# Nanobody mutations against a bacterial RidA family protein

The surface this nanobody covers on its target, a bacterial RidA family protein, consists mostly of loops. They present methionines, aromatic rings and acidic side chains, while strands contribute a lysine and a glutamate.

Target sequence: MTIKRIGAVTTGAGGQGLPFCKATVAGDFVFVSGQIGMDVNGFLVEGGIVPQTRKTIENLIEILKEADCTLADVVKANVWLDDPRDFAAFNRVYAEYFGQYPPARACVRSEIMVDAKVEIDVVAYKINKE

Starting nanobody: QVQLVESGGGMVQPGGSLRLSCAASGFKITGFIMSWVRRAPGKGPEWVSYIFGKRGYRLYADSVKGRFTISRDNAKNTLYLQMNSLKPEDTALYYCARFLPNVPGLEYWGQGTQVTVSS

The predicted pose of the binder on its target:
Amino acid sequence: MTIKRIGAVTTGAGGQGLPFCKATVAGDFVFVSGQIGMDVNGFLVEGGIVPQTRKTIENLIEILKEADCTLADVVKANVWLDDPRDFAAFNRVYAEYFGQYPPARACVRSEIMVDAKVEIDVVAYKINKE
Amino acid sequence: QVQLVESGGGMVQPGGSLRLSCAASGFKITGFIMSWVRRAPGKGPEWVSYIFGKRGYRLYADSVKGRFTISRDNAKNTLYLQMNSLKPEDTALYYCARFLPNVPGLEYWGQGTQVTVSS
Repeated sequence: MTIKRIGAVTTGAGGQGLPFCKATVAGDFVFVSGQIGMDVNGFLVEGGIVPQTRKTIENLIEILKEADCTLADVVKANVWLDDPRDFAAFNRVYAEYFGQYPPARACVRSEIMVDAKVEIDVVAYKINKE
Repeated sequence: QVQLVESGGGMVQPGGSLRLSCAASGFKITGFIMSWVRRAPGKGPEWVSYIFGKRGYRLYADSVKGRFTISRDNAKNTLYLQMNSLKPEDTALYYCARFLPNVPGLEYWGQGTQVTVSS
């Protein structure tokens, strides 16, 4: 098998499973599904863009761990911001996490599929140092 | 602690109307894509309608466009399906469902409410 799927759900008849996973690993690359500032129980964190950005990135970190990656392995980030007035505050929090090893980035204004202020996906590259 | 409780089903003649309700607790419906899904006798699930996003974008299956209207009352944390011009083909068990496009493991379905359209 040449592609590993992290968090994939296989369901029986009826098609209840979701057609995506947390991440895929293809060779040295890890592709992480877009994350929002939501806890495991489905609550968006309160407090606006700052806590939502922090929670979003922490959710990415947890998924990257399952693929033996850290934020330093991230080579591309895509960012969707619901409100462009949040950009400066978003960017300050983002820099706390990505500032040392900044990836290539796309950042666009877009309404999110749920009532969230930010969504981020990433691509990581696993460096084989041995 | 998550609950989705559907109500408003029943028997109705062709051409009639029903309004389904789904009372949600344990989460805020604006944090999810909310949908109505139906299962006709002997058939698999069929997605009927979605509502999502902060503005409440609405999507409908072709088979119900123009006849059904999805809506939500965020203050009451309640989802609705107004069904007009009902046909025998609309006979099904109707479920309220929540899901997210990118977060597996948080999908949930209610118990369903039966809608029967017959003369």

All structures and binding effects here come from computation, not experiment. Numbering is sequential along each chain, not by an antibody scheme, and CDR1 to CDR3 are the nanobody's binding loops. Each mutant is built on and compared with the reference, the best design so far, initially the starting nanobody.

## L106Y

In CDR3, L106 only grazes the target loop from M38 to G42. The L106Y mutant is predicted to be a much stronger binder and becomes the reference. The tyrosine rests against target M38 and G42 and hydrogen-bonds to the D39 backbone. Its ring and hydroxyl probably anchor this loop, outweighing the loss of contact between binder Y57 and target E111.

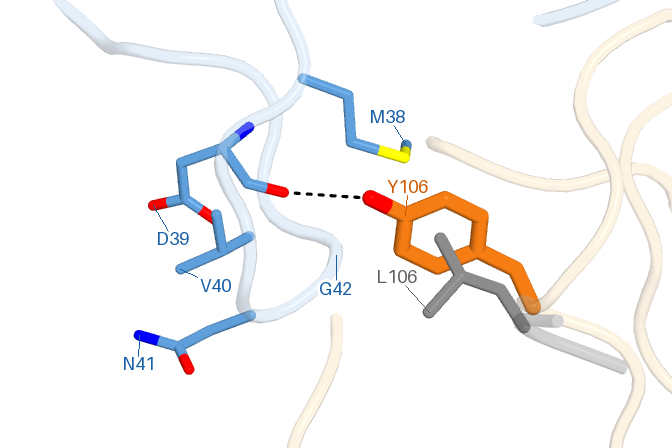
L106Y beside target M38 to G42, with the old side chain gray, the new one orange and target residues blue. In every panel, a dashed line is a polar contact in that particular model; the text follows the consensus of the predictions, so the two can differ.

## F32W and P101E

F32 in CDR1 lies against target M38 and G42, and P101 in CDR3 against target M113. With these mutations, predicted binding gets much worse, and no reliable pose emerges. Extra bulk or a charge beside methionine could be responsible.

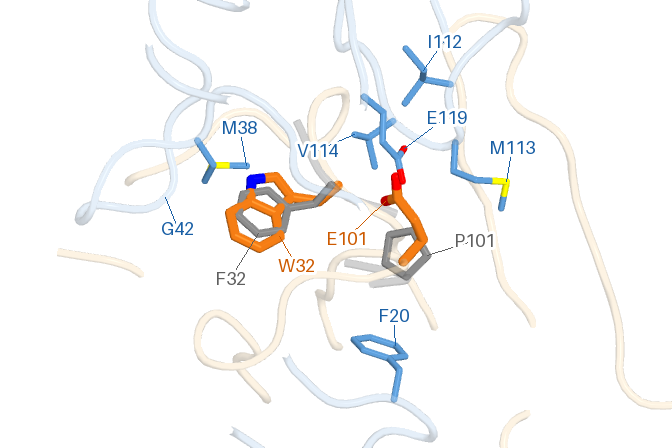
F32W and P101E near target M38, G42 and M113.

## I29F, T30S, V103D and Y106L

In CDR1, I29 has no steady contact, while T30 bonds backbone to backbone with target D115. In CDR3, V103 skims target F20, G34 and Q35, and Y106 holds the M38 loop. With all four mutations in place, modelled binding is far weaker than for the reference. The pose is uncertain, but removing the tyrosine probably contributes.

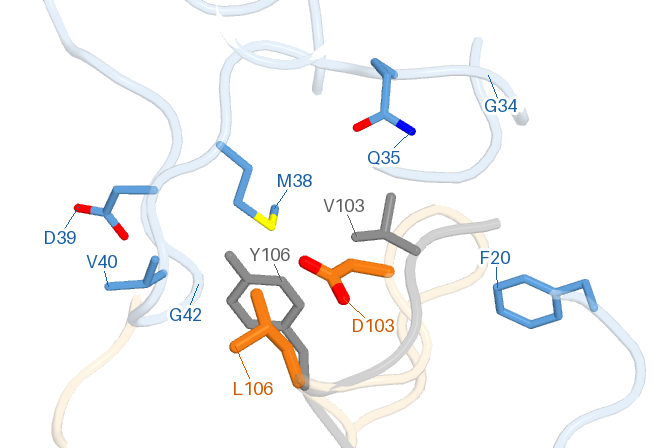
Y106L and V103D near target F20, Q35 and M38.

## P101S

Binder P101 contacts target M113. The predicted grip of the P101S mutant loosens sharply, leaving no dependable pose. Proline probably supplies both a nonpolar contact and a backbone constraint that serine lacks.

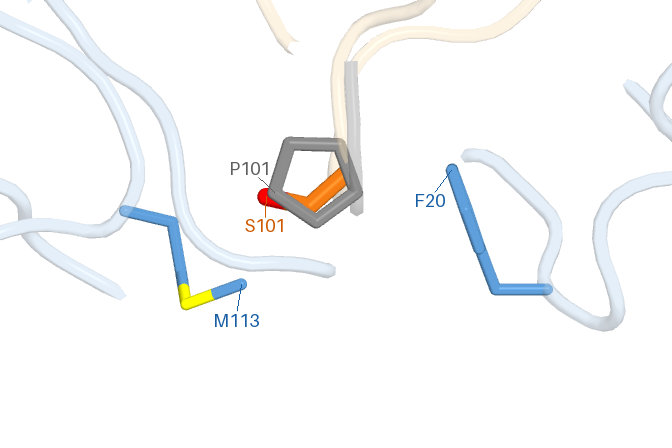
P101S beside target F20 and M113.

## L100I and N102K

In CDR3, L100 touches target M38, and N102 hydrogen-bonds to target E119 on a strand. For computed binding, the pair is highly detrimental, and no clear pose remains. Lysine could complement glutamate's charge but may be too long here; isoleucine's branching may also interfere.

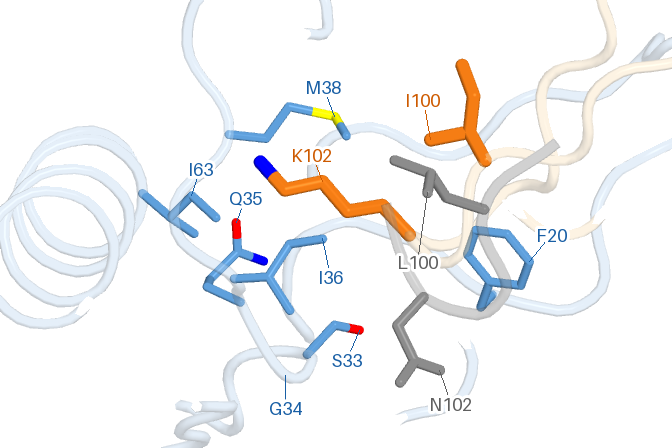
L100I and N102K, laid onto the reference pose, near target F20, Q35 and M38.

## K28R, G31S, F52I and V103D

In CDR1, K28 brushes target F43 and E46, and G31 brushes target M38, L44 and V114. F52 in CDR2 meets target M113, while binder V103 sits loosely by target Q35. This mutant is predicted to be a weaker binder than the reference.

S31 now contacts target L44, I52 keeps target M113, and R28 and D103 make only marginal contact. Binder P104 trades target K22 for V9 and L18. An aspartate without a good partner may be the cost, though no mutation is isolated.

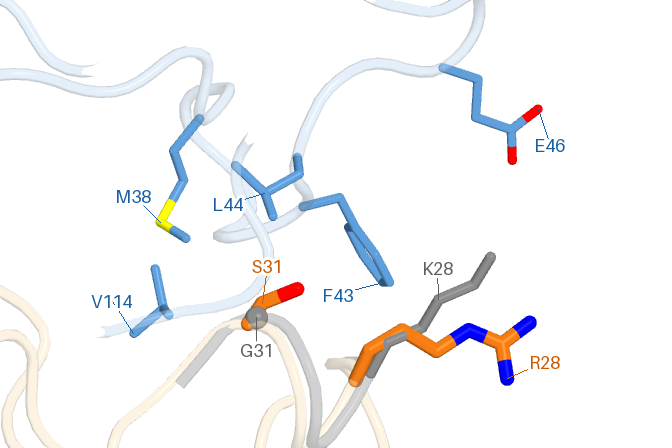
G31S and K28R near target F43, L44 and E46.

## P101Y

Here tyrosine replaces the binder proline that rests on target M113. Predicted binding gets much worse, with no trustworthy pose. Since small serine also fares badly, the likely problem is losing proline's shape rather than bulk alone.

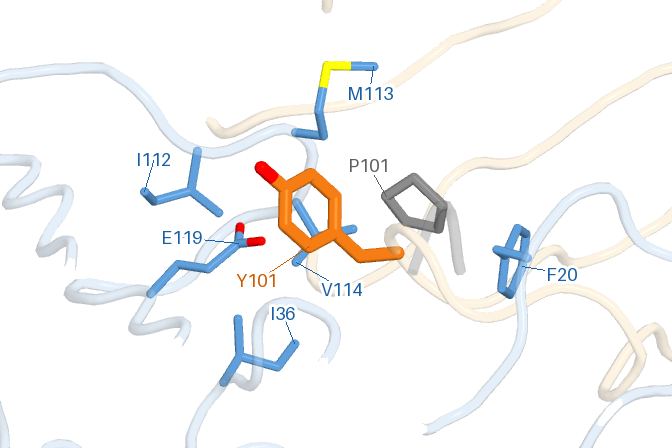
P101Y, laid onto the reference pose, near target F20 and M113.

## F52M and V103N

Binder F52 leans on target M113, while V103 hardly reaches target F20, G34 and Q35. With both mutations in place, computed binding is stronger, and this mutant becomes the reference. M52 keeps the methionine contact, and N103 hydrogen-bonds to target Q35. Pairing two amides plausibly helps, although the mutations are not tested separately.

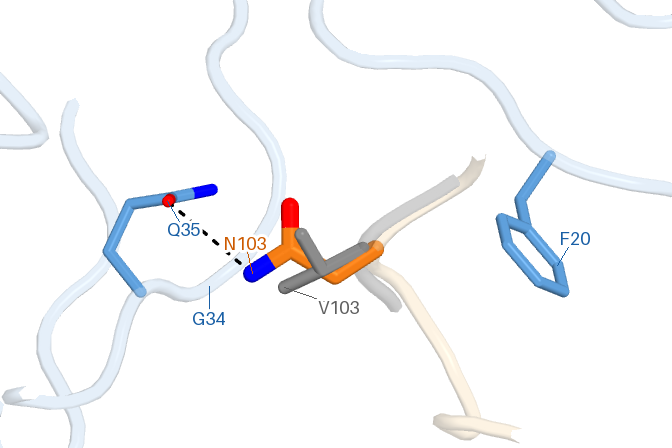
V103N beside target F20, G34 and Q35.

## P101A, N102D, P104G and Y106V

These CDR3 positions contact, respectively, target M113, E119, the F20 to K22 stretch, and M38 with G42. The mutant's predicted grip loosens greatly, and its placement is unresolved. Removing two prolines may slacken the loop, and aspartate may repel target E119.

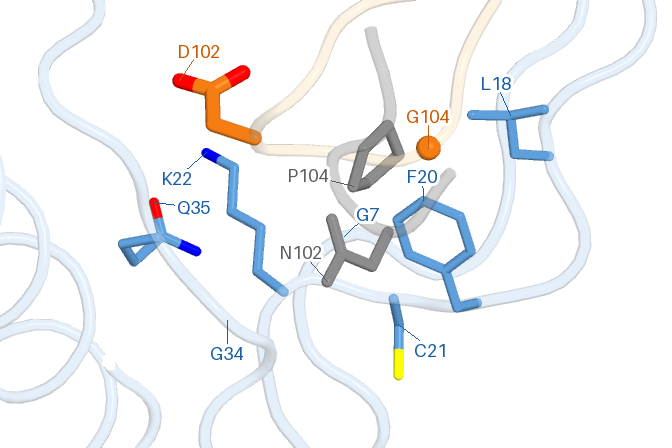
P104G and N102D near target F20, K22 and G34.

## N102S

Binder N102 hydrogen-bonds to target E119. For predicted binding, N102S is about neutral, so the reference stays. Serine keeps that bond and adds one to the target G34 backbone, while framework P45 gains contact with target G14. Either small polar residue seems to fit, and the added contacts bring no clear gain.

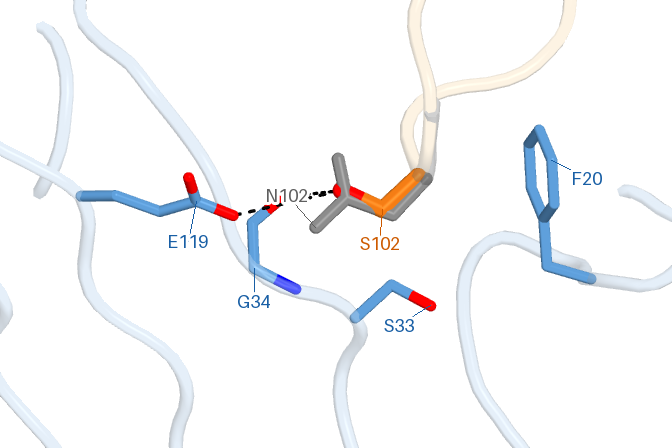
N102S beside target G34 and E119.

## F27M, G53R, P101F and G105L

F27 in CDR1 and G105 in CDR3 lightly touch target F43 and L18, respectively. G53 in CDR2 shares a backbone hydrogen bond with target M113, which binder P101 also contacts. This mutant is modelled as a far weaker binder, without a reliable pose. Losing the proline may suffice, and replacing glycines could add crowding.

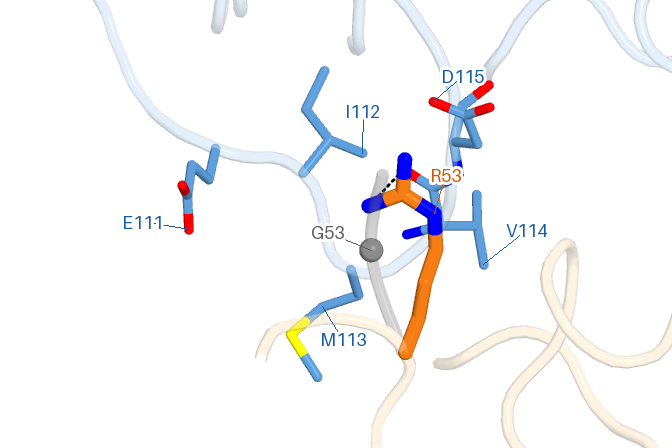
G53R beside target E111 to D115.

## M52F, N103D, G105D and Y106L

Binder M52 meets target M113, N103 bonds to target Q35, G105 grazes target L18, and Y106 covers target M38 and G42. For this combination, predicted binding gets much worse, and no pose is convincing. Losing the tyrosine while adding two nearby negative charges is a plausible cause.

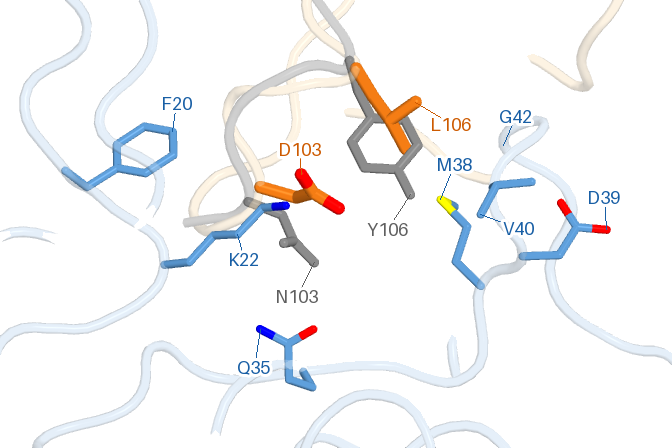
Y106L and N103D near target K22, Q35 and M38.

## K54E

K54 in CDR2 forms a salt bridge with target D82 and lies against D115. With K54E in place, expected binding is far weaker than for the reference. No dependable pose remains, probably because glutamate repels this acidic patch.

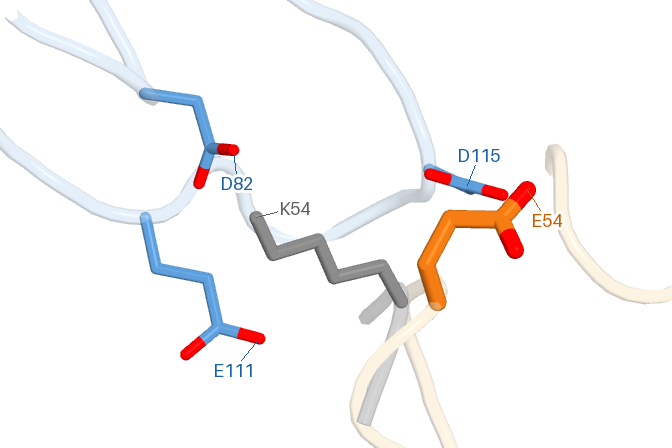
K54E, laid onto the reference pose, near target D82, E111 and D115.

## K54R

Arginine now replaces the same binder lysine, the partner of target D82. The predicted grip neither tightens nor loosens appreciably, and the reference keeps lysine. Arginine preserves the salt bridge and the contact with target D115, suggesting that charge matters more than exact shape.

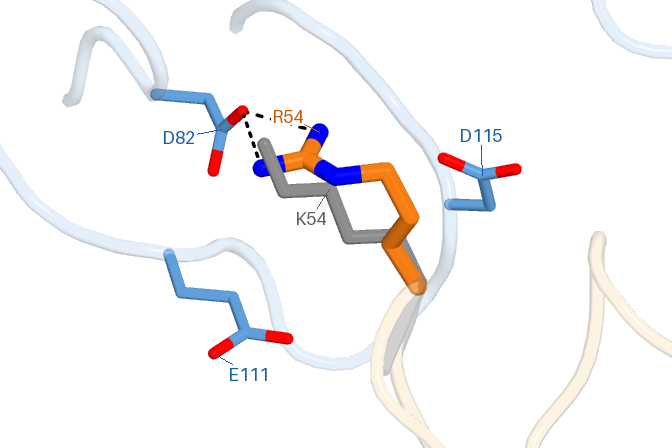
K54R beside target D82, E111 and D115.

## K54N and R55I

Binder K54 pairs with target D82, while its neighbor R55 only brushes target E111. For modelled binding, these mutations are strongly detrimental and leave the pose uncertain. Removing two positive charges likely costs attraction to the acidic patch.

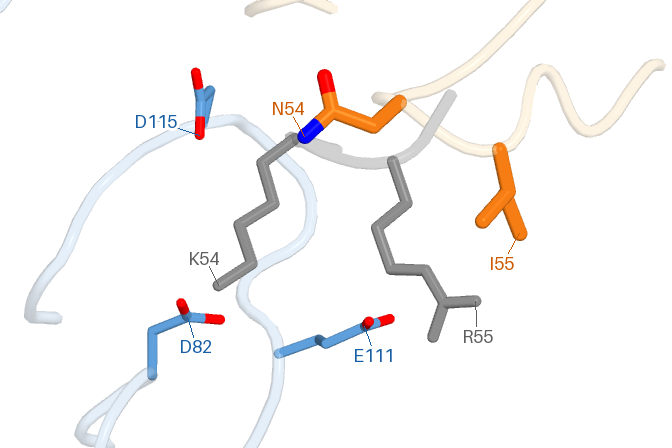
K54N and R55I beside target D82, E111 and D115.

## G31E, G53V, N102W and P104I

Binder G31 sits loosely near target L44, G53 bonds to target M113, N102 bonds to target E119, and P104 lies along target F20 to K22. This mutant is predicted to be a much weaker binder, with no credible pose. Every replacement is larger, so crowding is a reasonable guess.

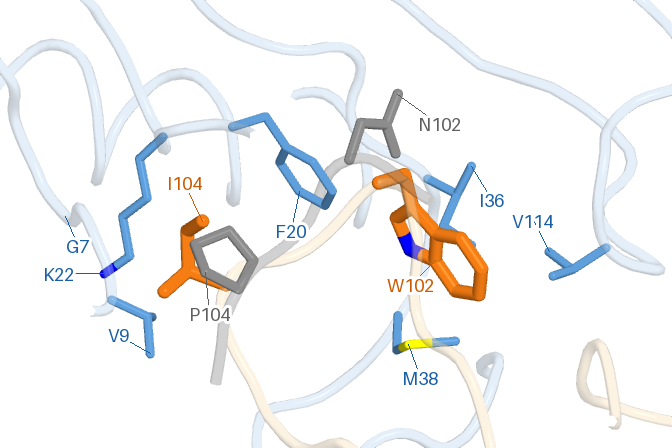
N102W and P104I near target V9, F20 and K22.

## G31S, M52F, Y57F and N102S

Binder G31 skims target L44, M52 contacts target M113, and N102 bonds to target E119. Y57 in CDR2 has no steady partner. With this set, predicted binding gets better, and the mutant becomes the reference.

S31 settles against target L44, F52 retains target M113, and S102 bonds to target E119 and the G34 backbone. F57 remains unpartnered. Binder K54 gains contact with target E111, while binder I33 loses target M113. N102S alone is neutral, so the gain probably involves the other mutations or their combination; the contacts do not settle which.

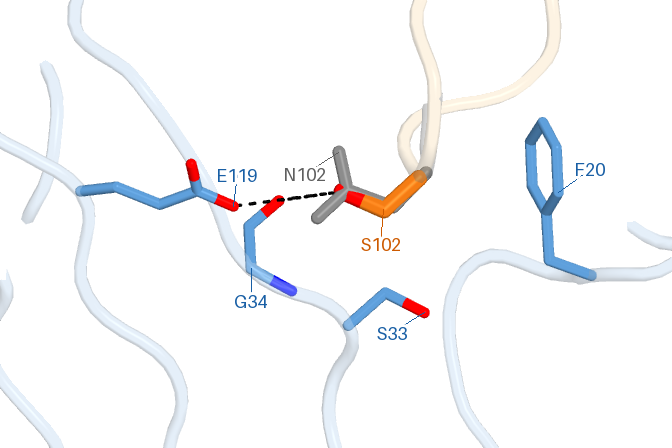
N102S beside target F20, S33, G34 and E119.

## What the predictions favor

The last reference ranks highest, with predicted binding far better than the start's. It carries G31S, Y57F, N102S, V103N and L106Y, with position 52 back to phenylalanine.

Final nanobody: QVQLVESGGGMVQPGGSLRLSCAASGFKITSFIMSWVRRAPGKGPEWVSYIFGKRGFRLYADSVKGRFTISRDNAKNTLYLQMNSLKPEDTALYYCARFLPSNPGYEYWGQGTQVTVSS

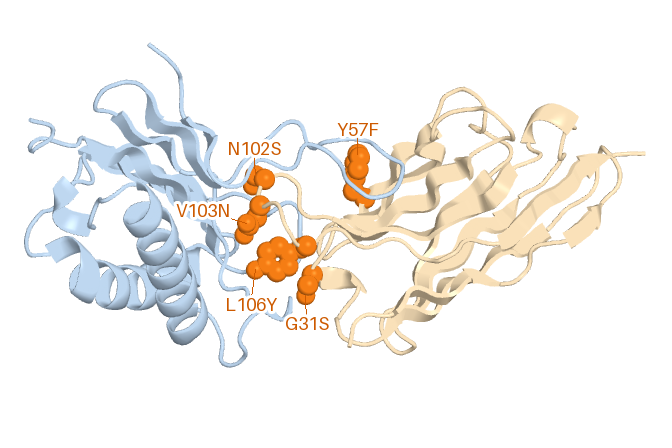
The final complex, with the target pale blue, the binder pale orange and side chains that differ from the start as orange spheres.

In CDR3, the predictions favor tyrosine at 106, offering a ring and a hydroxyl to the target's M38 loop, and proline at 101 against target M113. Small, uncharged hydrogen-bonding residues suit binder positions 102 and 103, facing target E119 and Q35. Binder L100 and P104 supply nonpolar contacts, though neither is varied alone.

In CDR2, the favored designs keep phenylalanine or methionine at 52 and glycine at 53 against target M113, with lysine or arginine at 54 for target D82. The predictions argue against replacing binder P101, returning 106 to leucine or making 54 acidic. Less certainly, because those mutations come in groups, they also disfavor aspartate at 103 and bulky side chains at 53 or 102.